# A nanobody against the molybdopterin synthase sulfur carrier subunit

The starting design is a nanobody that lies across the strands and loops of a bacterial protein, the sulfur carrier subunit of molybdopterin synthase.

Target sequence: MIVEVRYFAVLRERAGLAAESVETAVGTAAELYDELAARHAFDLPRTLLRVAVNEEFADWSHRLSPGDRIVFIPPVAGG

Starting nanobody: EVQLVESGGGLVQPGGSLRLSCAASGSTLSIYLMAWYRQAPGKGRELVAGISRRGRTYYADSVKGRFTISRDNAKNTLYLQMNSLRPEDTAVYYCAFLYFDWDDDELEDYWGQGTLVTVSS

The two are predicted to dock like this:
């Protein structure tokens, strides 16, 4: 399936891009982050991140659907 | 600048109830994704409940059926009604407001200072 991913802060810096279309076979937001962390060499564990899907806060067990718009939200100065 | 102030925490017996409030100033609630998080001593911060811009709610499995998130846009206040409290609900509870636009760099991430909830006999 294809999902859309948006990066901010340290994740954007490490990936070298702000957003990407990702073709993936994994089923959950957690598995997606792990796949992308391996691809981009992210070293931030999911316990330090929040995830939002389709403009709603989600948990890491969220089941992916084609066209989901996913944001990984790293720690920021105020957060 | 958005400022968030939590209140309503305290000491309560197991099985008791509390209602947490998060008063917002500096902006209206309608543009934010809003959530309650909690952090127990020595543990990471976990999502407890959330409410979308359109008012859709979701809950962590550990609190489903016991906690209810709601908001009052006229009072600029987010609420968490906590019923049937258990000792494992003991934590500092934080409200969080998040704004982002998919098509640009804008990210606004606001947190309150937290309110302590202790569930103990």
């Amino acid at each position: 399936m294809i999902v859309e991913v948006r990066y901010f802060a340290v994740l954007r810096e490490r990936a070298g891009l702000a957003a990407e279309s990702v073709e993936t076979a994994v089923g959950t937001a957690a598995e997606l982050y792990d796949e992308l962390a391996a691809r981009h060499a992210f070293d931030l564990p999911r316990t330090l991140l929040r995830v939002a899907v389709n403009e709603e806060f989600a948990d890491w067990s969220h089941r992916l659907s084609p066209g989901d718009r996913i944001v990984f939200i790293p720690p920021v100065a105020g957060g | 600048e958005v400022q968030l102030v939590e209140s309503g925490g305290g000491l309560v017996q197991p099985g008791g109830s509390l209602r947490l409030s998060c008063a917002a100033s500096g902006s209206t609630l309608s543009i934010y994704l809003m959530a309650w998080y909690r952090q127990a001593p020595g543990k990471g911060r976990e999502l407890v409940a959330g409410i979308s811009r359109r008012g859709r709610t979701y809950y962590a499995d550990s609190v489903k059926g016991r906690f209810t998130i709601s908001r009052d846009n006229a009072k600029n206040t987010l609420y968490l009604q906590m019923n049937s409290l258990r000792p494992e609900d003991t934590a500092v509870y934080y409200c969080a407001f998040l704004y982002f636009d998919w098509d640009d760099d804008e990210l606004e991430d606001y947190w309150g200072q937290g309110t302590l909830v202790t569930v103990s006999s």

Residues are numbered sequentially along each chain, without an antibody numbering scheme. Every structure and binding effect described here is computed, and none is measured.

The nanobody's CDR1 and CDR2 meet a target loop containing E55, E56 and F57. CDR3 covers the target's F8, V71 and I73 and reaches R6 and R12, while framework residues rest against the target's R50. Each step makes one or more substitutions in the template, the best design so far, and is judged against it.

## CDR2 and the acidic loop

Does the Y58R variant lose affinity for the target?

No, it is predicted to gain affinity, and it becomes the template. In CDR2, Y58 rests on the target's F57 and hydrogen-bonds to its backbone, whereas arginine only grazes the target's F57, A58 and D59. Those contacts do not explain the gain, though a positive charge may suit this acidic loop.

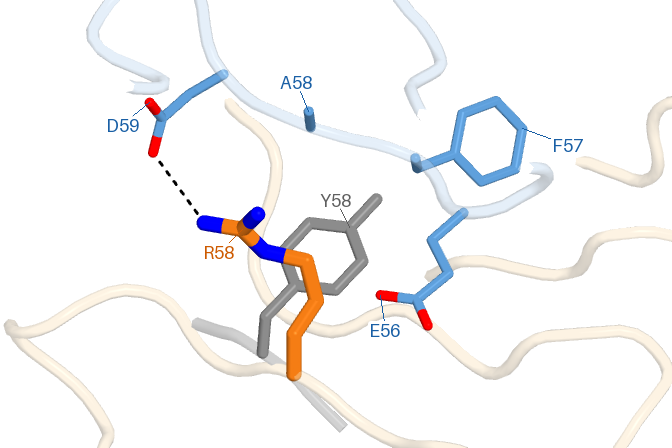
Y58R near the target's E56, F57, A58 and D59, with the old side chain gray, the new one orange and target residues blue. In every panel, a dashed line is a polar contact in that particular model; the description keeps to bonds found in a majority of the models.

## CDR3 around F8 and R6

Before F100N and L107F go on the order sheet, do they hurt binding?

Yes, predicted binding suffers badly, and the template stays. F100 lies against the target's F8 and V71, but the smaller, polar asparagine reaches only F8. At 107, phenylalanine keeps the target's F8 and trades V76 for I73. Poorer hydrophobic cover is a plausible cause, although the two effects cannot be separated.

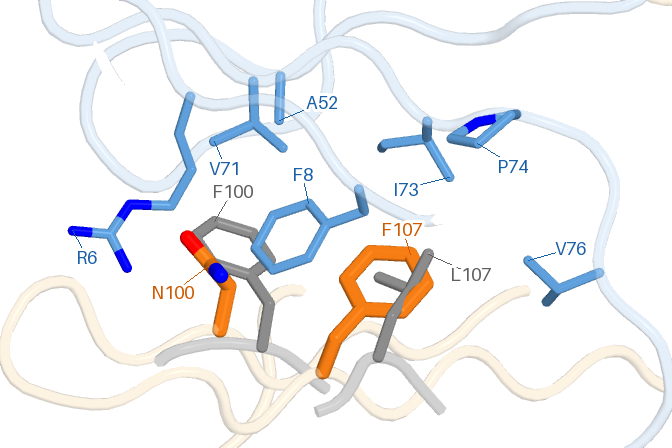
L107F and F100N among the target's F8, V71, I73 and V76.

Can the D104N variant out-bind the template?

No, it falls short in the prediction and is set aside. Either residue makes a backbone hydrogen bond to the target's R6, so the contacts offer no explanation. Losing a negative charge near that arginine might matter in this template.

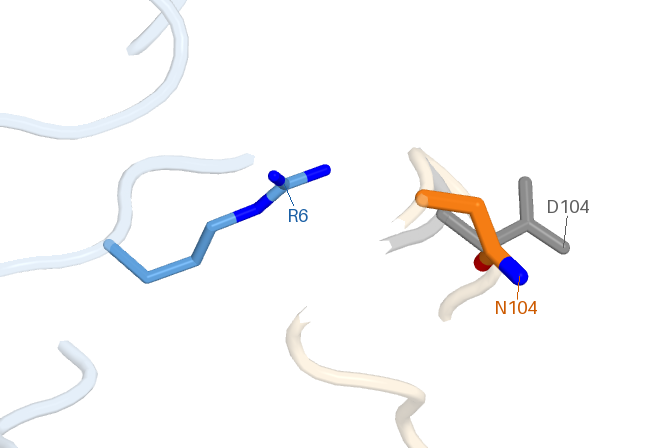
D104N beside the target's R6.

Do A35S and D105Q weaken binding?

Yes, the modelled loss is large, and both are dropped. The nanobody's A35 touches the target's F57, and D105 forms salt bridges with the target's R6 and R12. The variant has no reliable placement, so its contacts are unknown. Glutamine cannot supply aspartate's charge, and serine brings a hydroxyl to a nonpolar contact, so either could contribute.

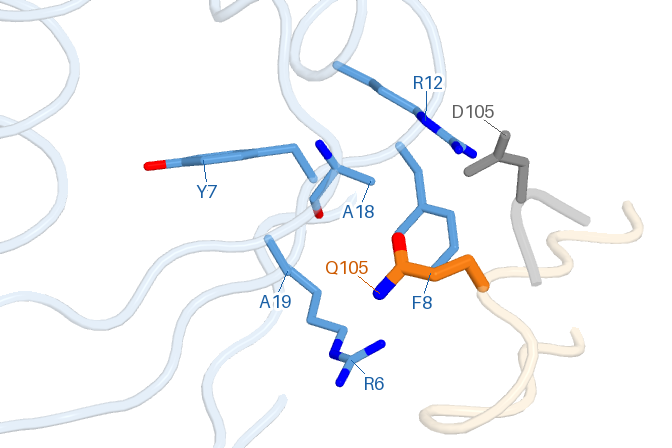
D105Q near the target's R6, F8 and R12.

## The surface around F57

Does the variant with R54G and L98Y lose affinity?

Yes, it is expected to lose a great deal, and the template is unchanged. In the template, R54 of CDR2 pairs with the target's E55, and L98 of CDR3 sits against the target's F57 and I73. No dependable complex emerges for the variant. Glycine removes the charge pair, while tyrosine may be too bulky for the leucine's space.

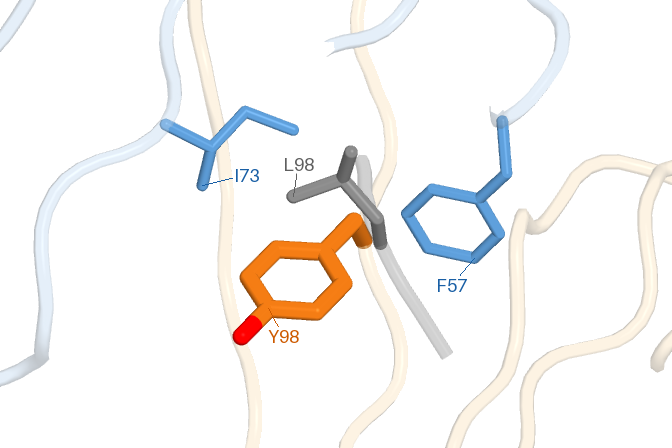
L98Y next to the target's F57 and I73.

Would ordering L98D with D101V mean giving up binding?

Yes, computed binding is far weaker, so neither is kept. The nanobody's D101 only skims the target's R6 and F8, while L98D puts a charge where leucine meets the target's F57 and I73. Burying a carboxylate is usually costly, which makes it the likelier culprit, but the variant's position is too uncertain to check.

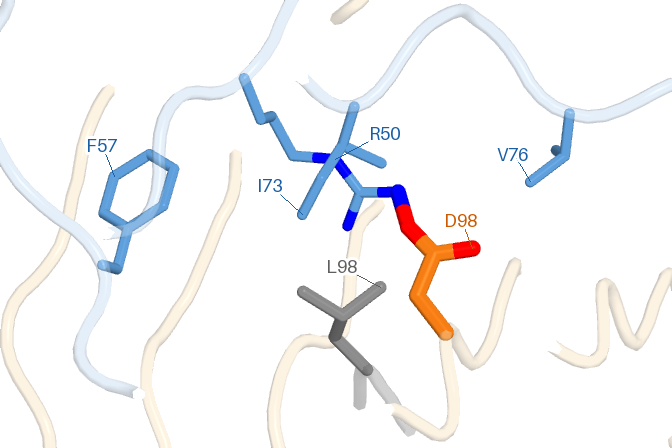
L98D among the target's R50, F57, I73 and V76.

Can M34S give tighter binding than the template?

No, it is predicted to bind less well and is discarded. Methionine and serine alike make only marginal contact with the target's F57. This CDR1 position usually points into a nanobody's core, so a small polar residue may leave the neighboring contact residues less well supported.

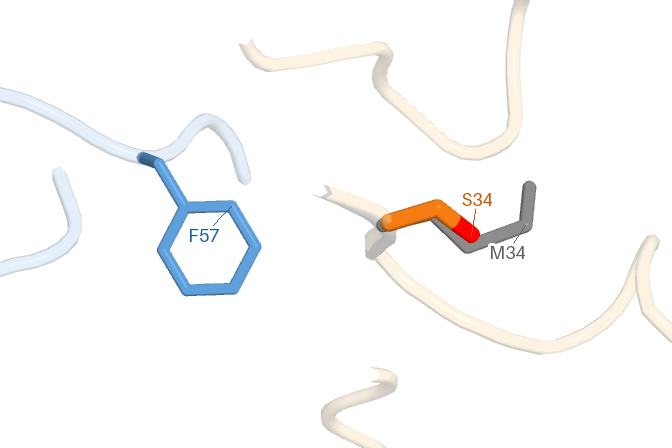
M34S near the target's F57.

Do L98N and L107Q weaken binding?

Yes, they do in the model, and the template stays. N98 still lies against the target's F57 and I73. Q107, however, merely brushes the target's F8 and V76, where leucine sits snugly, along with I73 and P74. Both substitutions put an amide on a hydrophobic surface, which probably repays little of the cost of shedding water.

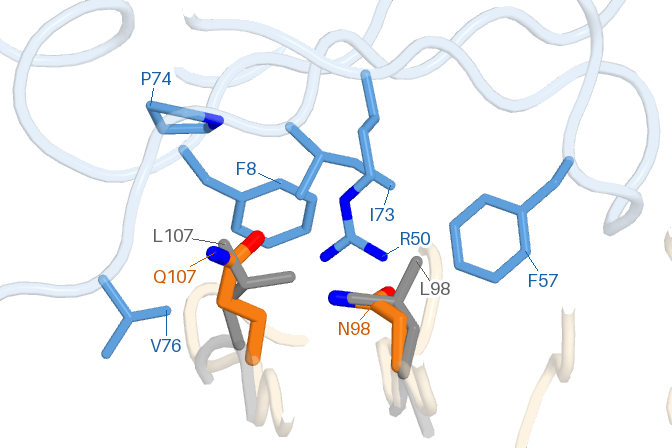
L107Q and L98N with the target's F8, F57, I73 and V76.

Does the variant with L33P and R58Y lose affinity?

Yes, predicted affinity drops sharply, and it is not carried forward. In CDR1, L33 spans the target's E55, E56 and F57, while proline touches only E56. Y58 regains its original contacts with the target's F57, but undoes the earlier improvement.

Elsewhere, the nanobody's L47, R56 and L98 lose their packing on the target's F57, E56 and I73 respectively, and L107 picks up I73. Proline may disturb the seating of the surrounding loops.

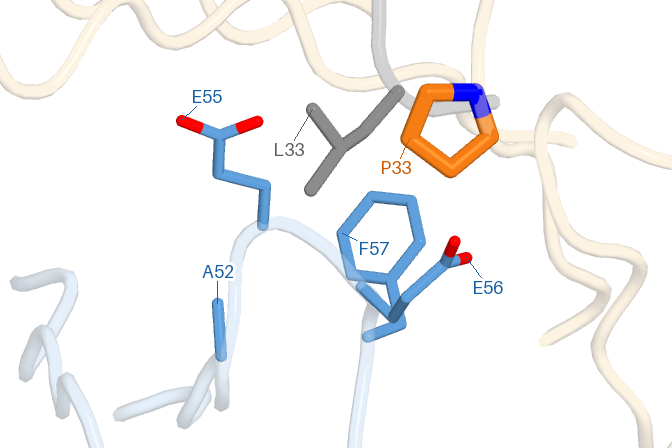
L33P facing the target's E55, E56 and F57.

## Between E55 and F8

Before R53M, R56Y and F100V are ordered together, do they hurt binding?

Yes, they are predicted to hurt it severely, and all are dropped. In the template, R53 and R56 of CDR2 form salt bridges with the target's E55 and E56, and F100 covers the target's F8 and V71. The variant cannot be placed with confidence. It gives up both charge pairs and an aromatic ring, so no single loss can be blamed.

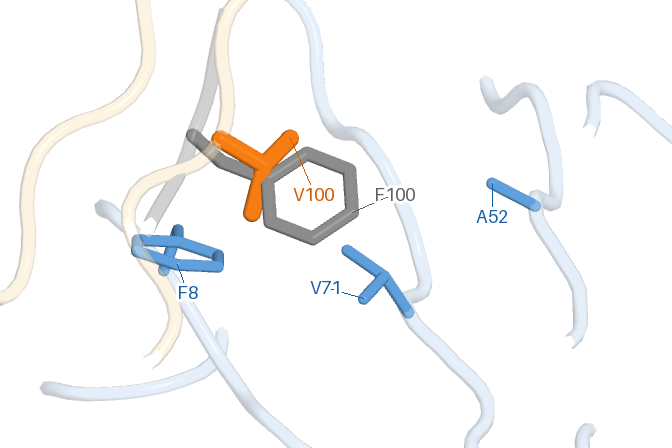
F100V near the target's F8, A52 and V71.

Can the variant with L33I, F100Y and D101S out-bind the template?

Yes, the prediction says it can, and it becomes the template. I33 keeps leucine's contacts with the target's E55, E56 and F57, and S101, like aspartate, hardly touches the target. Y100 retains the target's F8 and V71, adds packing on E55 and hydrogen-bonds to its backbone. That bond is an attractive explanation, but the credit belongs to the three substitutions together.

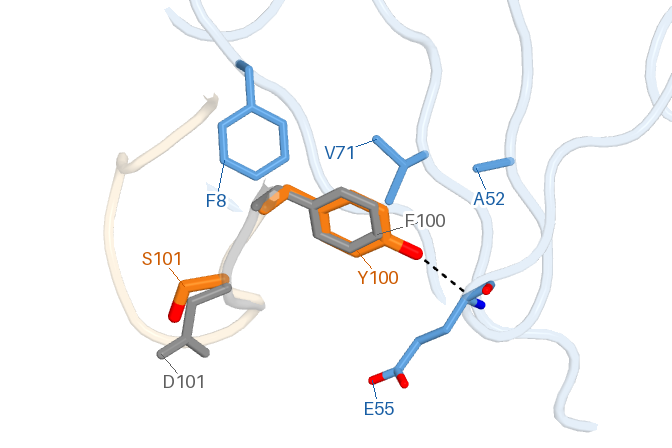
F100Y and D101S by the target's F8, E55 and V71.

Does S101R weaken binding?

Yes, modelled binding is weaker, so serine stays. The slight contact at 101 moves from the target's R6 and F8 to E55, without forming a salt bridge. The nanobody's W102 gains a backbone hydrogen bond to the target's E55 but leaves I70 and V71, and Y100 loses its own bond to E55. The long arginine appears to rearrange CDR3 at its neighbors' expense.

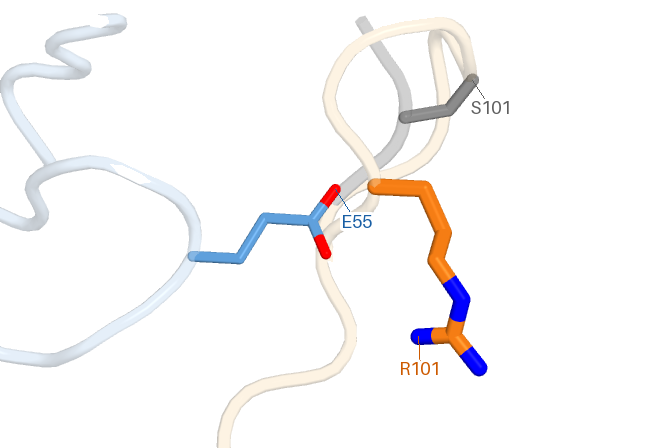
S101R near the target's E55.

Does the variant with I33L, R58Y and Y100F lose affinity?

Yes, the computed loss is large, and the template holds. These substitutions restore starting residues, and the nanobody shifts on the target. L33 keeps the target's F57 but loses E55 and E56. Y58 lies on the target's D59, giving up the salt bridge that R58 makes with E56 in the current template. F100 touches the target's A52, E55 and V71, but loses F8 and the hydrogen bond.

The nanobody's L47 also leaves the target's F57 and A58, and W102 leaves I70. The template's three residues may jointly hold it in position.

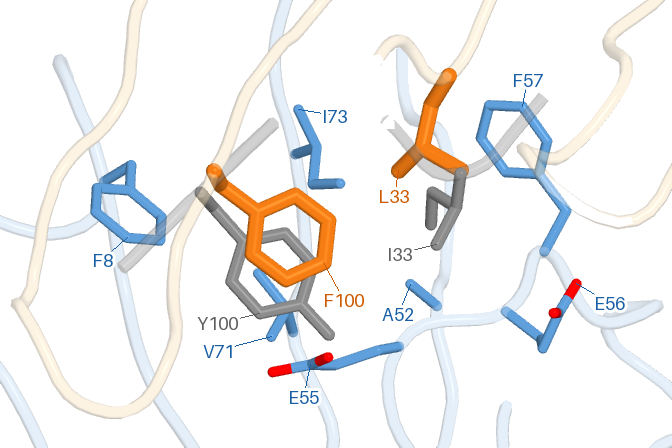
Y100F and I33L with the target's F8, A52, E55, F57 and V71.

## The strand edge and neighboring loops

Would putting D104N and L107I on the order sheet hurt binding?

No, the pair is predicted to help, and it becomes the template. N104 preserves the backbone hydrogen bond to the target's R6. I107 reaches the target's F8 and V76, where leucine in the outgoing template reaches only F8. Since D104N alone fared worse earlier, isoleucine may drive the gain, but the surrounding sequence has changed too.

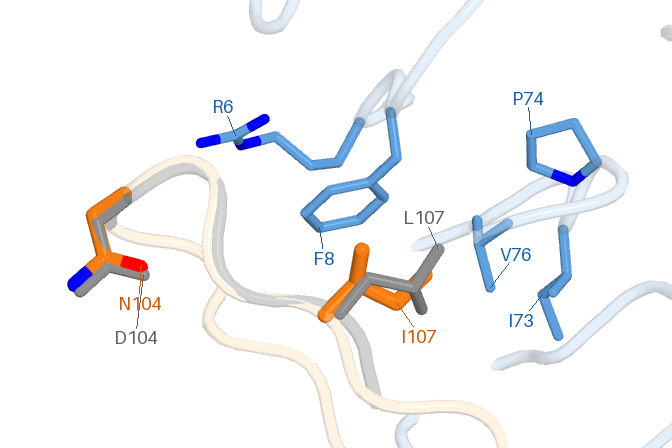
L107I and D104N beside the target's R6, F8 and V76.

Can the variant with L98Y and W102Q out-bind the template?

No, it falls far short in the model and is rejected, with no trustworthy pose. In the template, W102 spreads across the target's E4, V5, R6, R69, I70 and V71, with a backbone hydrogen bond to R6. Glutamine cannot match that broad surface, and tyrosine at 98 may again crowd the target's F57 and I73.

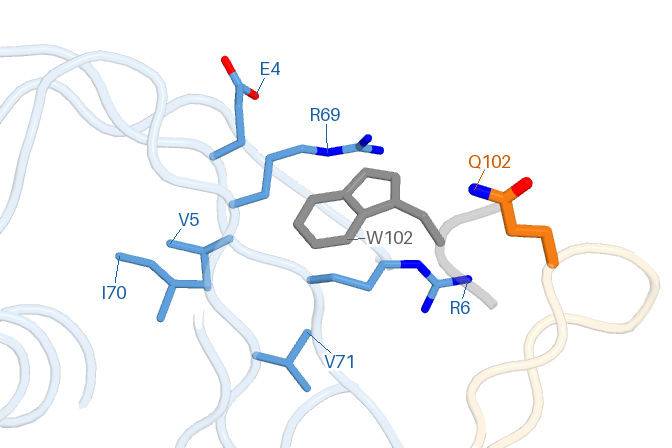
W102Q laid onto the earlier design's pose, with the target's E4 to R6 and R69 to V71.

Do I33R and R58L weaken binding?

Yes, predicted binding is much weaker, and neither is kept. R33 gains a salt bridge and a hydrogen bond to the backbone of the target's E55, and keeps F57, but loses isoleucine's contact with E56. L58 gives up the salt bridge to the target's E56 and only grazes F57. The new polar contacts apparently cannot make up for what the pair removes.

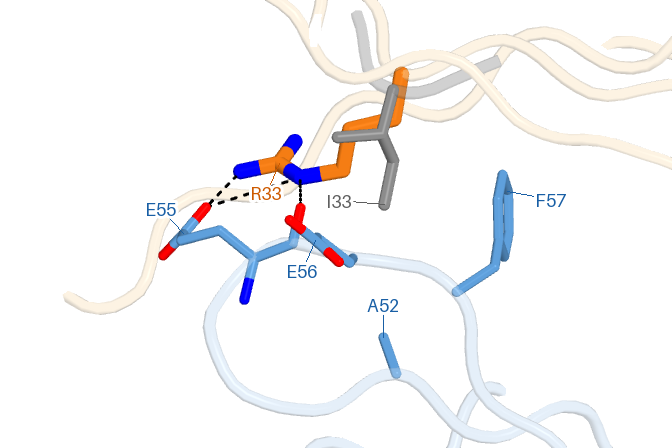
I33R facing the target's E55, E56 and F57.

Does the variant with R56W and W102R lose affinity?

Yes, it is expected to lose heavily, and the template stands. W56 scarcely meets the target's E56, where arginine packs and forms a salt bridge. R102 keeps the backbone bond to the target's R6 but none of tryptophan's packing, and may be repelled by the target's R6 and R69. The nanobody's Y100 also loses its hold on the target's E55, and N104 its bond to R6.

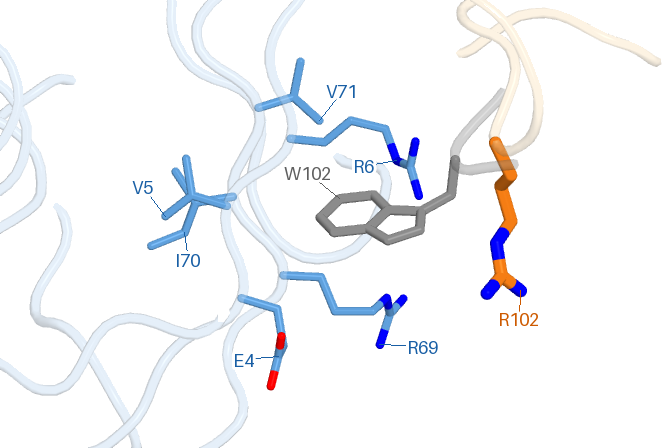
W102R over the target's E4 to R6 and R69 to V71.

## The whole interface

The best design carries L33I, Y58R, F100Y, D101S, D104N and L107I. It is predicted to bind far better than the starting nanobody, with moderate confidence in the modelled interface.

Final nanobody: EVQLVESGGGLVQPGGSLRLSCAASGSTLSIYIMAWYRQAPGKGRELVAGISRRGRTRYADSVKGRFTISRDNAKNTLYLQMNSLRPEDTAVYYCAFLYYSWDNDEIEDYWGQGTLVTVSS

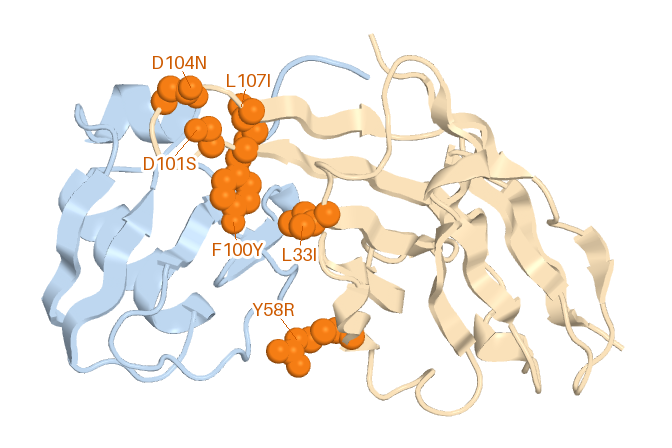
The final complex, with the target pale blue, the nanobody pale orange and side chains that differ from the start as orange spheres.

What does this target want from a binder?

The predictions favor hydrophobic cover at the center, although many positions were changed only in combination. That means I33 and L98 against the target's F57, I107 on F8 and V76, and W102 across the strands. At 100 they favor an aromatic ring over the target's F8 and V71, with tyrosine also able to bond to the E55 backbone.

Around that center they favor complementary charges: the nanobody's R53, R56 and R58 facing the target's E55 and E56, and D105 facing R6 and R12. The nanobody's D109 pairs with the target's R50, but was never varied.

The predictions disfavor variants that remove those charge pairs, replace W102, put polar or bulky residues at 98, or place proline or arginine at 33. They also favor keeping M34 and avoiding arginine at 101, since positions with little direct contact may still shape the loops that carry the interface.